# Mutating a minibinder against a Methylobacterium protein

The target, a Methylobacterium protein of unassigned function: MGRAWCVAGAAAAMVLVGSRACAEDAFEGRYLQNRPCRGDRTDPPSLRVTITPQQITYAGGTCAIKTRRGEGSRLIFGVACRFRSGITMGSDIVFTRQRGGVWHMIQGDGDFEADIYRCPD

The starting design, a 93-residue helical minibinder: MSEEDLTREEALKLAIEKIKEAVEIIESRPLAPYQEKKLKDAQKYVKILEEIGKVTPESIKIVRKMVFILLQFDFVPNKLKQEVYKKLKRMEQ

Modelled complex:
């Protein structure tokens, strides 16, 4: 079996690194909206999405993660967003796993929607 | 003027006016190709909003999408983005 990635929280990172599905490691990171990410300055800054355990940053705003849960291929985050313009929003952001480190990202009732492409580390 | 003093239909008309102001600002600048695509979407949404002409679940959703489009343009004044957002919140009431 060639697939060794597993699901384990950050708390399990010190035990079985190679055999753990690191969904949090594979999910957290830098992404680019709607096109493959090169990981360099040719990537448009306005298309970046950055995901940490605490927040999702995109479109000139920061969304603090208040709740999280997983349902199969979906990760569901209850967020509170604040944008540089002073606009604030509370909503869910749903990420649906695709192939190749790509996630489909939807905020609210489809008010924002993009495929996000994982950037190289 | 308080947003509570507007009817939802007045809020839609004012939102369209402010969106058009923002679109004119965007049209006045040289744009990267991905920005040109967003501008075309915004122009299309303005036409659809004018065709609907009233507050419906569809027009509310389109104004909301416009807020997200405008957020992607740093050179659009924040006050203008806020004005569209406030009208959206009134329409949603």
């Amino acid at each position: 079996m060639g697939r060794a990635w597993c699901v384990a929280g950050a708390a399990a990172a010190m035990v079985l690194v190679g055999s753990r599905a690191c969904a949090e490691d594979a999910f957290e990171g830098r992404y680019l909206q709607n096109r493959p990410c090169r990981g360099d300055r040719t990537d448009p800054p306005s298309l970046r999405v950055t995901i940490t355990p605490q927040q999702i940053t995109y479109a000139g705003g920061t969304c603090a993660i208040k709740t999280r849960r997983g349902e199969g291929s979906r990760l569901i985050f209850g967020v509170a967003c604040r944008f540089r313009s002073g606009i604030t929003m509370g909503s869910d952001i749903v990420f649906t796993r695709q192939r190749g480190g790509v996630w489909h990202m939807i905020q609210g009732d489809g008010d924002f929607e993009a495929d996000i492409y994982r950037c190289p580390d | 003027m308080s947003e509570e003093d507007l009817t939802r239909e007045e809020a839609l008309k004012l939102a369209i006016e402010k969106i058009k102001e923002a679109v004119e600002i965007i049209e006045s600048r040289p744009l990267a190709p991905y920005q040109e695509k967003k501008l075309k979407d915004a122009q299309k949404y303005v036409k659809i909003l004018e065709e609907i002409g009233k507050v419906t679940p569809e027009s509310i959703k389109i104004v909301r999408k416009m807020v997200f489009i405008l957020l992607q343009f740093d050179f659009v004044p924040n006050k203008l983005k806020q004005e569209v957002y406030k009208k959206l919140k009134r329409m949603e009431q």

The site was a patch of target strands and adjoining loops. From binder helix 3, Phe68 lay against the target's Met89, Gln107, Asp111 and Phe112, Leu71 met its Phe83, and Lys61, Arg64 and Lys65 faced its acidic Asp109–Asp111 stretch. Helix 4 ran along target Ser85 to Met89, while Tyr34 in helix 2 reached the target loop carrying Pro44, Ser46 and Leu47.

However plausible, the structures and binding effects described here were computed rather than measured. Each trial was made from, and compared with, the baseline, meaning the best design up to that point.

1. Y85L gave a large predicted loss. Binder Tyr85, in helix 4, had rested on target Ile87 and Met89 and hydrogen-bonded to the Thr88 backbone. With leucine, the binder could not be placed reliably, suggesting that a branched aliphatic side chain was a poor substitute for the broad ring. The starting design remained the baseline.

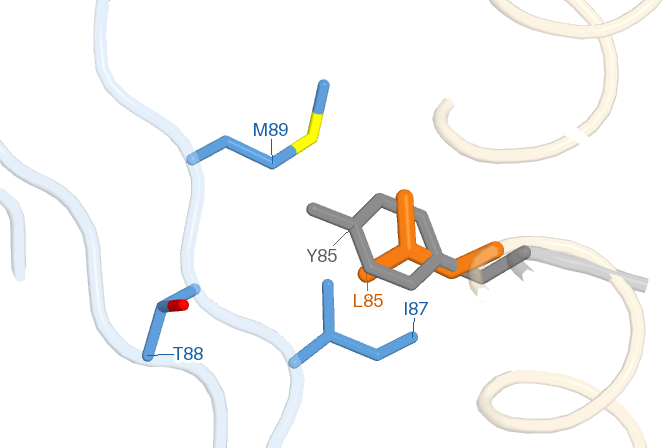
Y85L, with the old side chain in gray, the new one in orange, and target Ile87, Thr88 and Met89 in blue. These views use one predicted model apiece and draw its polar contacts as dashes; the text goes by what most predictions agree on, which may be fewer bonds.

2. L71W was predicted to be severely damaging and was dropped. The leucine had sat against target Phe83, whereas the variant had no well-defined binding position. The indole may have been too bulky for that space.

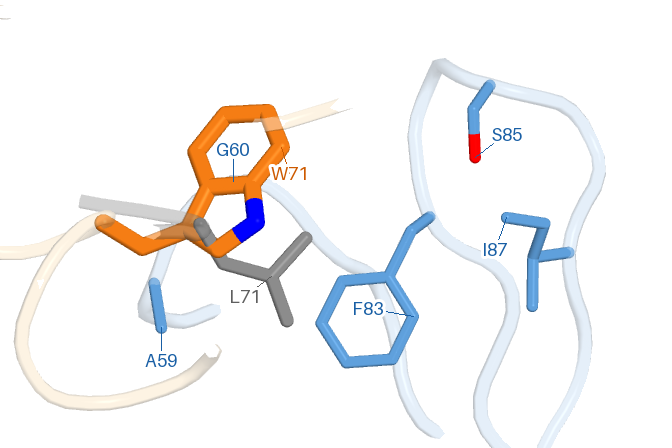
L71W beside target Ala59, Phe83, Ser85 and Ile87.

3. With Y34A/Q72L/K81M/Y85V, computed binding went down, and the baseline stood. Ala34 gave up most of the tyrosine's hold on the target's Pro44–Leu47 loop, Met81 left target Ser85, and Val85 kept only target Ile87. Leu72 did gain contact with target Ser46, Leu47 and Ala59, and binder backbone hydrogen bonds to target Arg84 replaced the salt bridge from Asp74. Removing both tyrosines may have outweighed these additions, though no mutation was isolated.

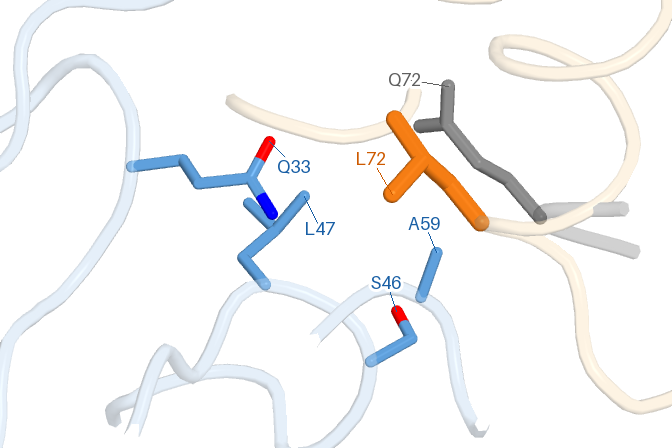
Q72L with target Gln33, Ser46, Leu47 and Ala59.

4. K61E/R64M/Q82N/Y85R was expected to be a far weaker binder and was discarded. No convincing complex emerged. The set removed positive charges facing target Asp109 and Asp111, shortened the side chain bonded to the target's Ser85 backbone, and put a charge beside its hydrophobic Ile87 and Met89. Any of these could have contributed.

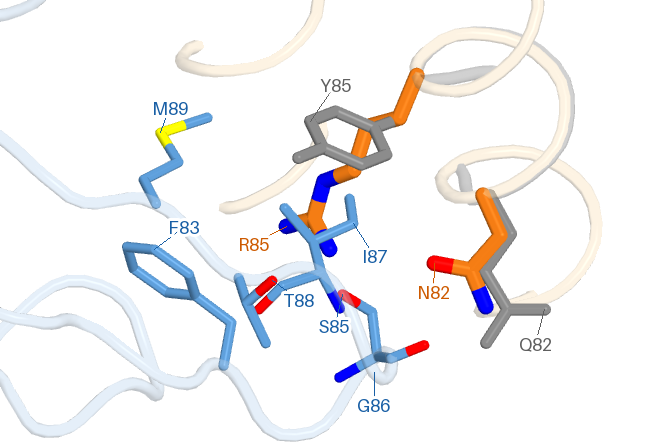
Y85R and Q82N, laid onto the earlier design's pose, near target Ser85, Ile87, Thr88 and Met89.

5. Y34L/N78Y/K81F/Y85W brought a large predicted loss, leaving the baseline unchanged. Both interface tyrosines were replaced, and rings took over from the polar side chains touching target Ser85. Crowding along helix 4 is plausible, but the variant's placement was too uncertain to show it.

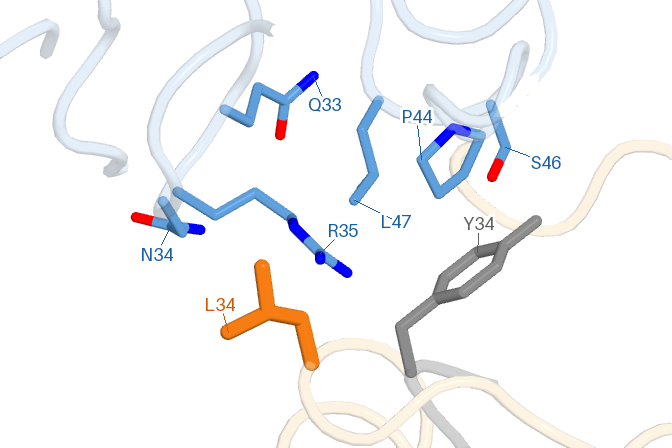
Y34L near target Arg35, Pro44, Ser46 and Leu47.

6. Y34E/K37Q/N78D/Q82L was predicted to be advantageous and became the baseline. Glu34 traded the tyrosine's contacts with target Pro44 and Ser46 for Asn34 and Arg35, retaining Leu47. Asp78 stayed against target Ser85 and formed a salt bridge with Arg84, as binder Asp74 lost its own and binder Lys81 came close to that arginine. Leu82 gave up a hydrogen bond and only grazed the target, and position 37 made no persistent contact before or after. Placing acids near target arginines probably helped, but the credit belongs to the whole set.

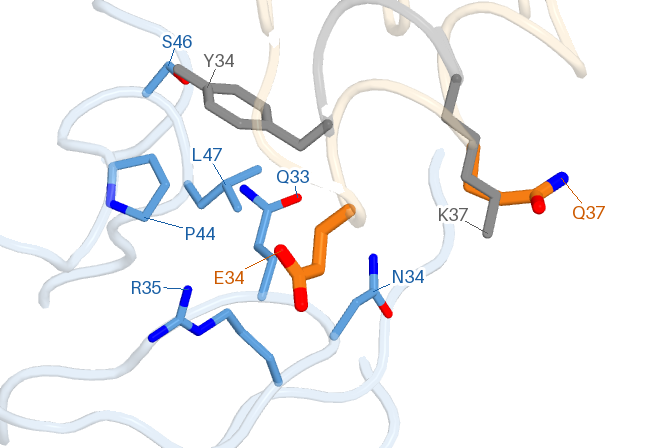
Y34E and K37Q with target Asn34, Arg35, Pro44 and Leu47.

7. For F68V/L71I/Q72N/K81Q, computed binding fell steeply, and the set was not kept. No dependable bound arrangement remained. Valine removed the central Phe68 ring, and asparagine shortened Gln72, which in this baseline reached target Gln33 and Phe112. The side chains meeting target Phe83 and Ser85 changed too. Lost packing is a likely cause, and β-branched residues also tend to suit helices less well.

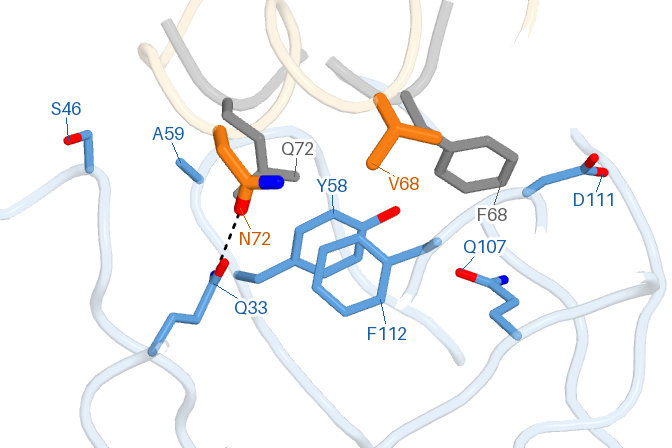
F68V and Q72N facing target Gln33, Gln107, Asp111 and Phe112.

8. K13E was predicted to be tolerated, with no clear change, so the baseline stayed. Neither side chain at this helix 1 position engaged the target consistently, which probably explains why reversing the charge mattered so little.

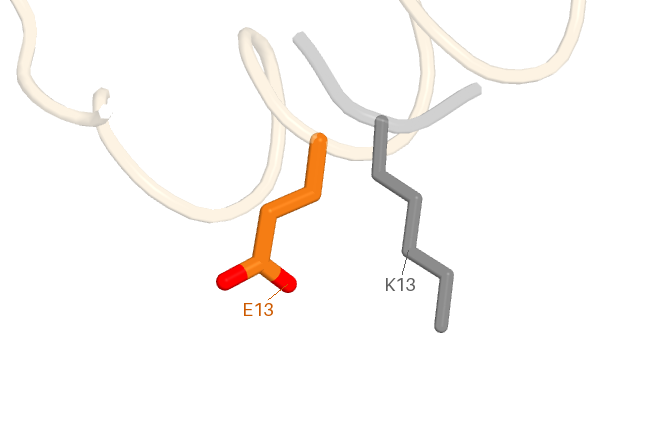
K13E, with no target residue close enough to be drawn.

9. Y85F produced a predicted gain and was carried forward. The ring stayed on target Ile87 but lost the Met89 contact and the hydrogen bond to Thr88. Elsewhere, binder Lys61 acquired a salt bridge with target Asp111. The hydroxyl thus appeared dispensable, although the local contacts do not explain the improvement.

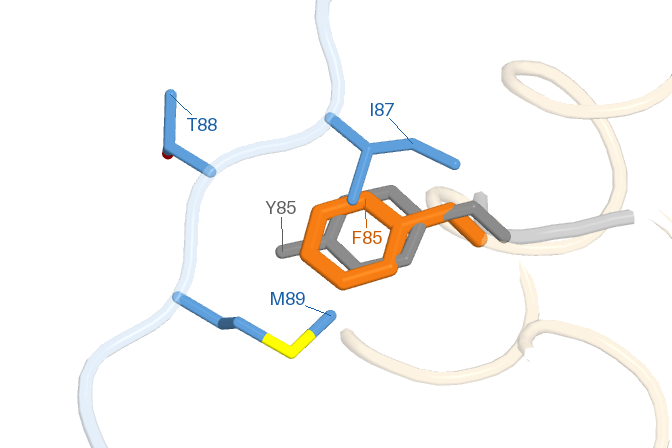
Y85F against target Ile87, Thr88 and Met89.

10. R64Y sent computed binding sharply down and was rejected. Tyrosine still touched target Asp111 but could not reproduce the arginine's salt bridge, and binder Lys61 lost its hydrogen bond to the target's Asp109 backbone. A new bridge from binder Lys65 to Asp111 apparently did not compensate, suggesting that the placement of the positive charge mattered.

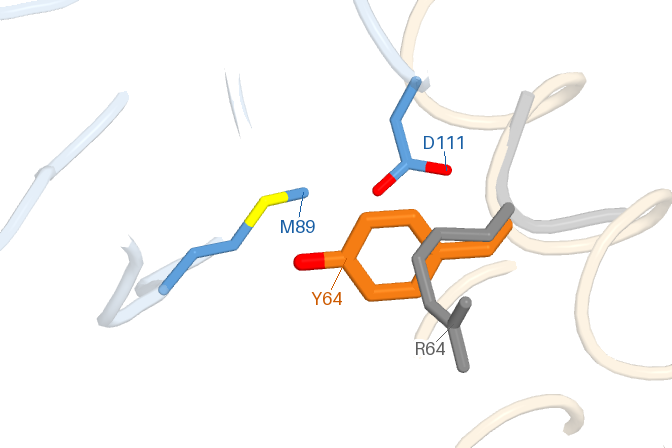
R64Y beside target Met89 and Asp111.

11. V67I left computed binding essentially level and was not adopted. Both side chains only brushed target Ile87, so the extra carbon seemed to find little to pack against.

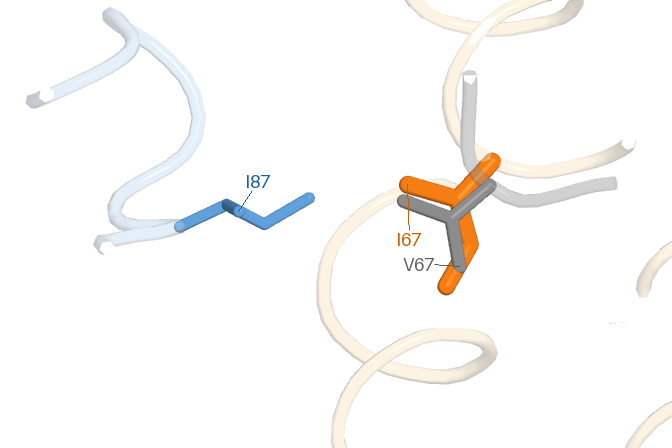
V67I near target Ile87.

12. K38Y yielded a large predicted gain and joined the baseline. The lysine, in helix 2, had scarcely reached target Glu113. Tyrosine instead lay against target Leu47 and Phe112 and hydrogen-bonded to Gln33 and Asn34. Nearby, binder Pro33 met target Arg35, while binder Glu34 exchanged a salt bridge to that arginine for contact with target Leu32 and a backbone hydrogen bond with Asn34. A ring with a polar tip seems well matched to this partly hydrophobic, partly polar patch.

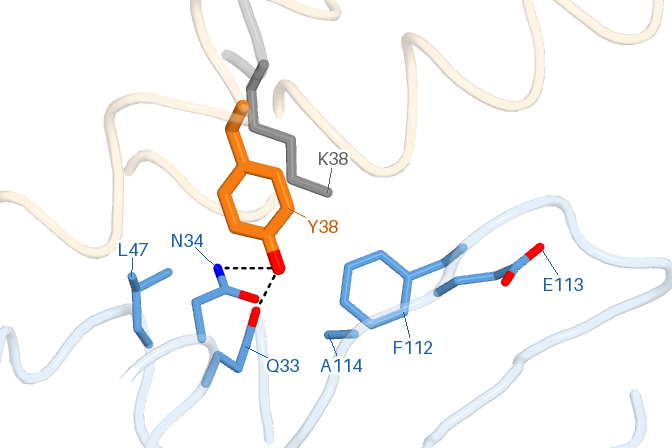
K38Y among target Gln33, Asn34, Leu47, Phe112 and Glu113.

13. E34R was predicted to be highly damaging, so glutamate stayed. By now Glu34 formed a salt bridge with target Arg38 and touched Leu32, Asn34, Arg35 and Pro44. Arginine contacted only target Leu47, which binder Gln35 no longer reached. Repulsion from the target's arginines probably outweighed any benefit of removing an acid from beside its Asp43.

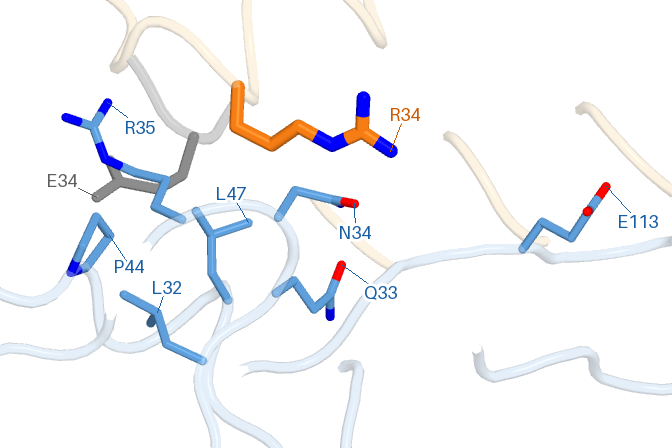
E34R with target Leu32, Asn34, Arg35, Pro44 and Leu47.

14. K61H made no appreciable difference to computed binding, and lysine was retained. Histidine preserved the hydrogen bond to the target's Asp109 backbone and offered another to Asp111, in place of salt bridges to those aspartates. Hydrogen bonding appeared sufficient at this position.

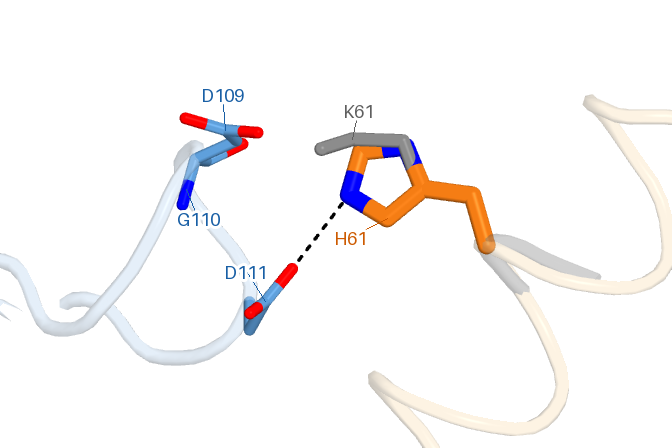
K61H beside target Asp109, Gly110 and Asp111.

15. L71F was expected to be a weaker binder and was set aside. The ring kept target Phe83 and added Ile87, and binder Phe85 reached target Met89, but binder Lys81 came away from target Ser85. These contacts do not readily explain the loss. Taken with the tryptophan result, it suggests limited room at position 71.

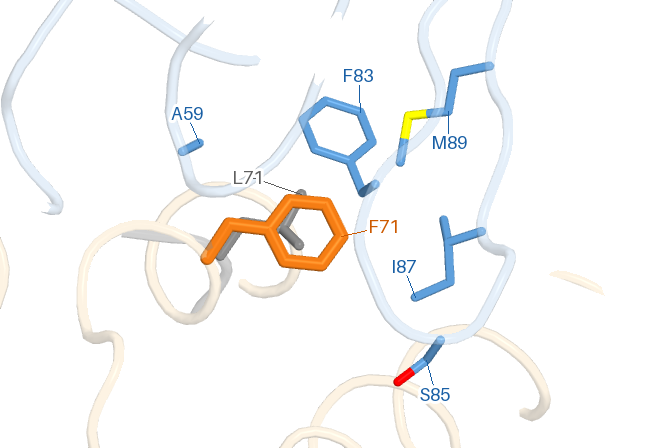
L71F with target Phe83, Ser85, Ile87 and Met89.

16. E34K/K65Y/Q72W/D74E gave a large predicted loss, and the baseline held. The variant had no trustworthy docked position. Lys34 reversed the charge facing target Arg38, much as Arg34 had. Bulky rings replaced Lys65, which had bonded to the target's Gly110 backbone, and Gln72, which had bonded to its Gln33 and Ser46, while the acid beside Ser46 grew longer. Their separate effects could not be resolved.

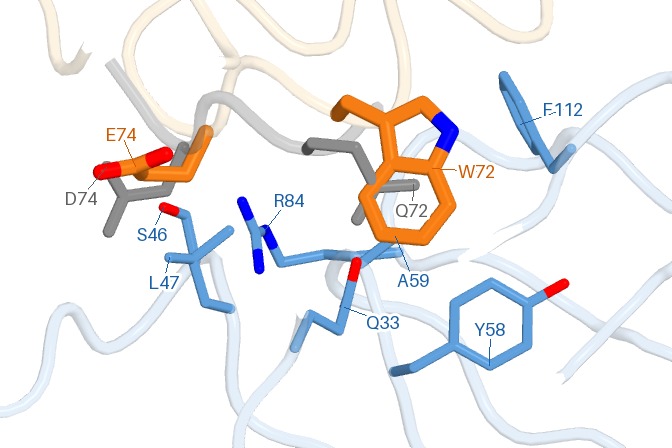
Q72W and D74E near target Gln33, Ser46, Arg84 and Phe112.

17. F85Y was predicted to be tolerated, with little change, and phenylalanine stayed. The ring remained on target Ile87, and the hydrogen bond to the Thr88 backbone returned without evident benefit. Phenylalanine's earlier advantage may therefore have depended on the rest of the interface.

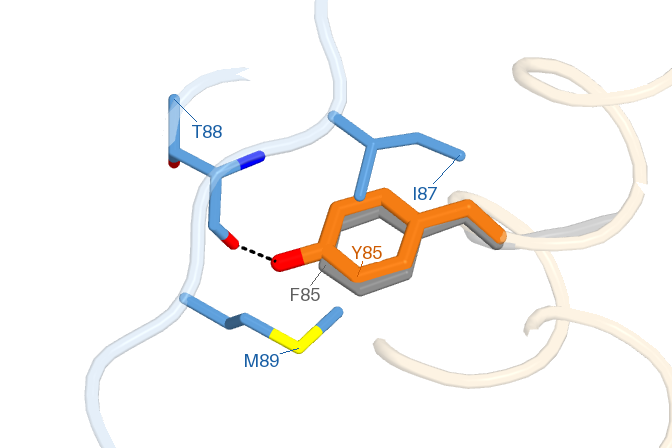
F85Y alongside target Ile87, Thr88 and Met89.

18. With F85V, computed binding went down, and the mutation was not kept. Valine still touched target Ile87, but binder Asp78 and Lys81 lost target Ser85, while helix 3 gained contacts with target Met89 and Phe83. The smaller side chain may have let the binder settle differently, consistent with a ring helping to seat helix 4.

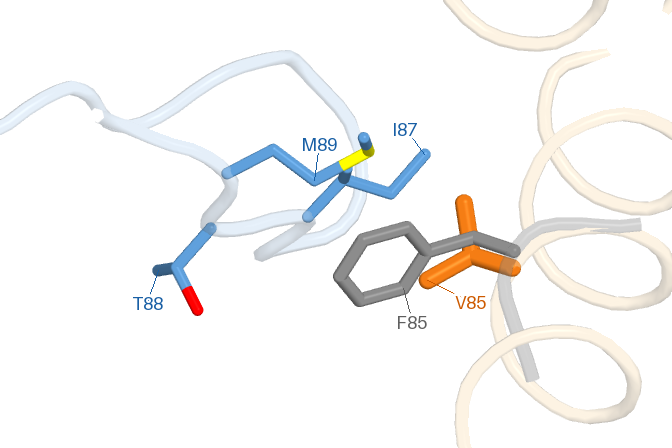
F85V next to target Ile87, Thr88 and Met89.

The best design came from trial 12, carried Y34E/K37Q/K38Y/N78D/Q82L/Y85F, and was expected to be a far stronger binder than the start, with a confidently predicted interface.

Its sequence: MSEEDLTREEALKLAIEKIKEAVEIIESRPLAPEQEQYLKDAQKYVKILEEIGKVTPESIKIVRKMVFILLQFDFVPDKLKLEVFKKLKRMEQ

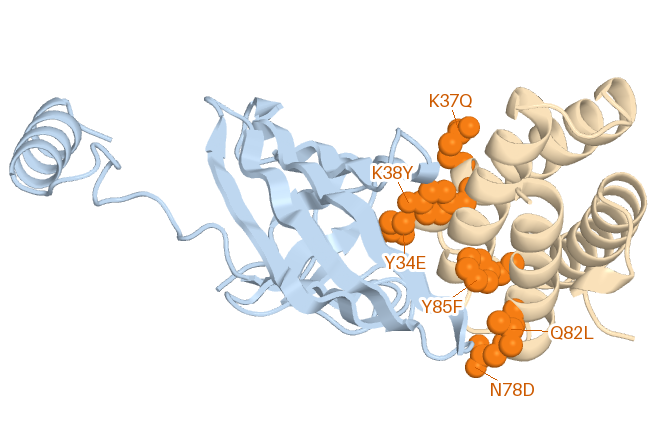
The final complex, with the target in pale blue, the binder in pale orange, and side chains that differ from the start as orange spheres.

Against this target, the predictions favored a hydrophobic center flanked by complementary charges. On binder helix 2, they favored tyrosine at 38, the clearest gain from a single mutation, to cover target Leu47 and Phe112 while bonding to its Gln33 and Asn34. Glutamate at 34 suited the neighboring target arginines.

On helix 3, the favored arrangement kept leucine at 71 against target Phe83 and arginine at 64 against target Asp111, with either lysine or histidine at 61. Binder Phe68, Lys65 and Gln72 also carried the modelled interface, though none was mutated alone. On helix 4, the predictions favored phenylalanine or tyrosine at 85 over target Ile87 and, as part of a combined change, aspartate at 78 beside target Arg84.

The predictions argued against a positive charge at binder position 34, aromatic bulk at 71, giving up the salt bridge at 64, and replacing the ring at 85 with an aliphatic side chain.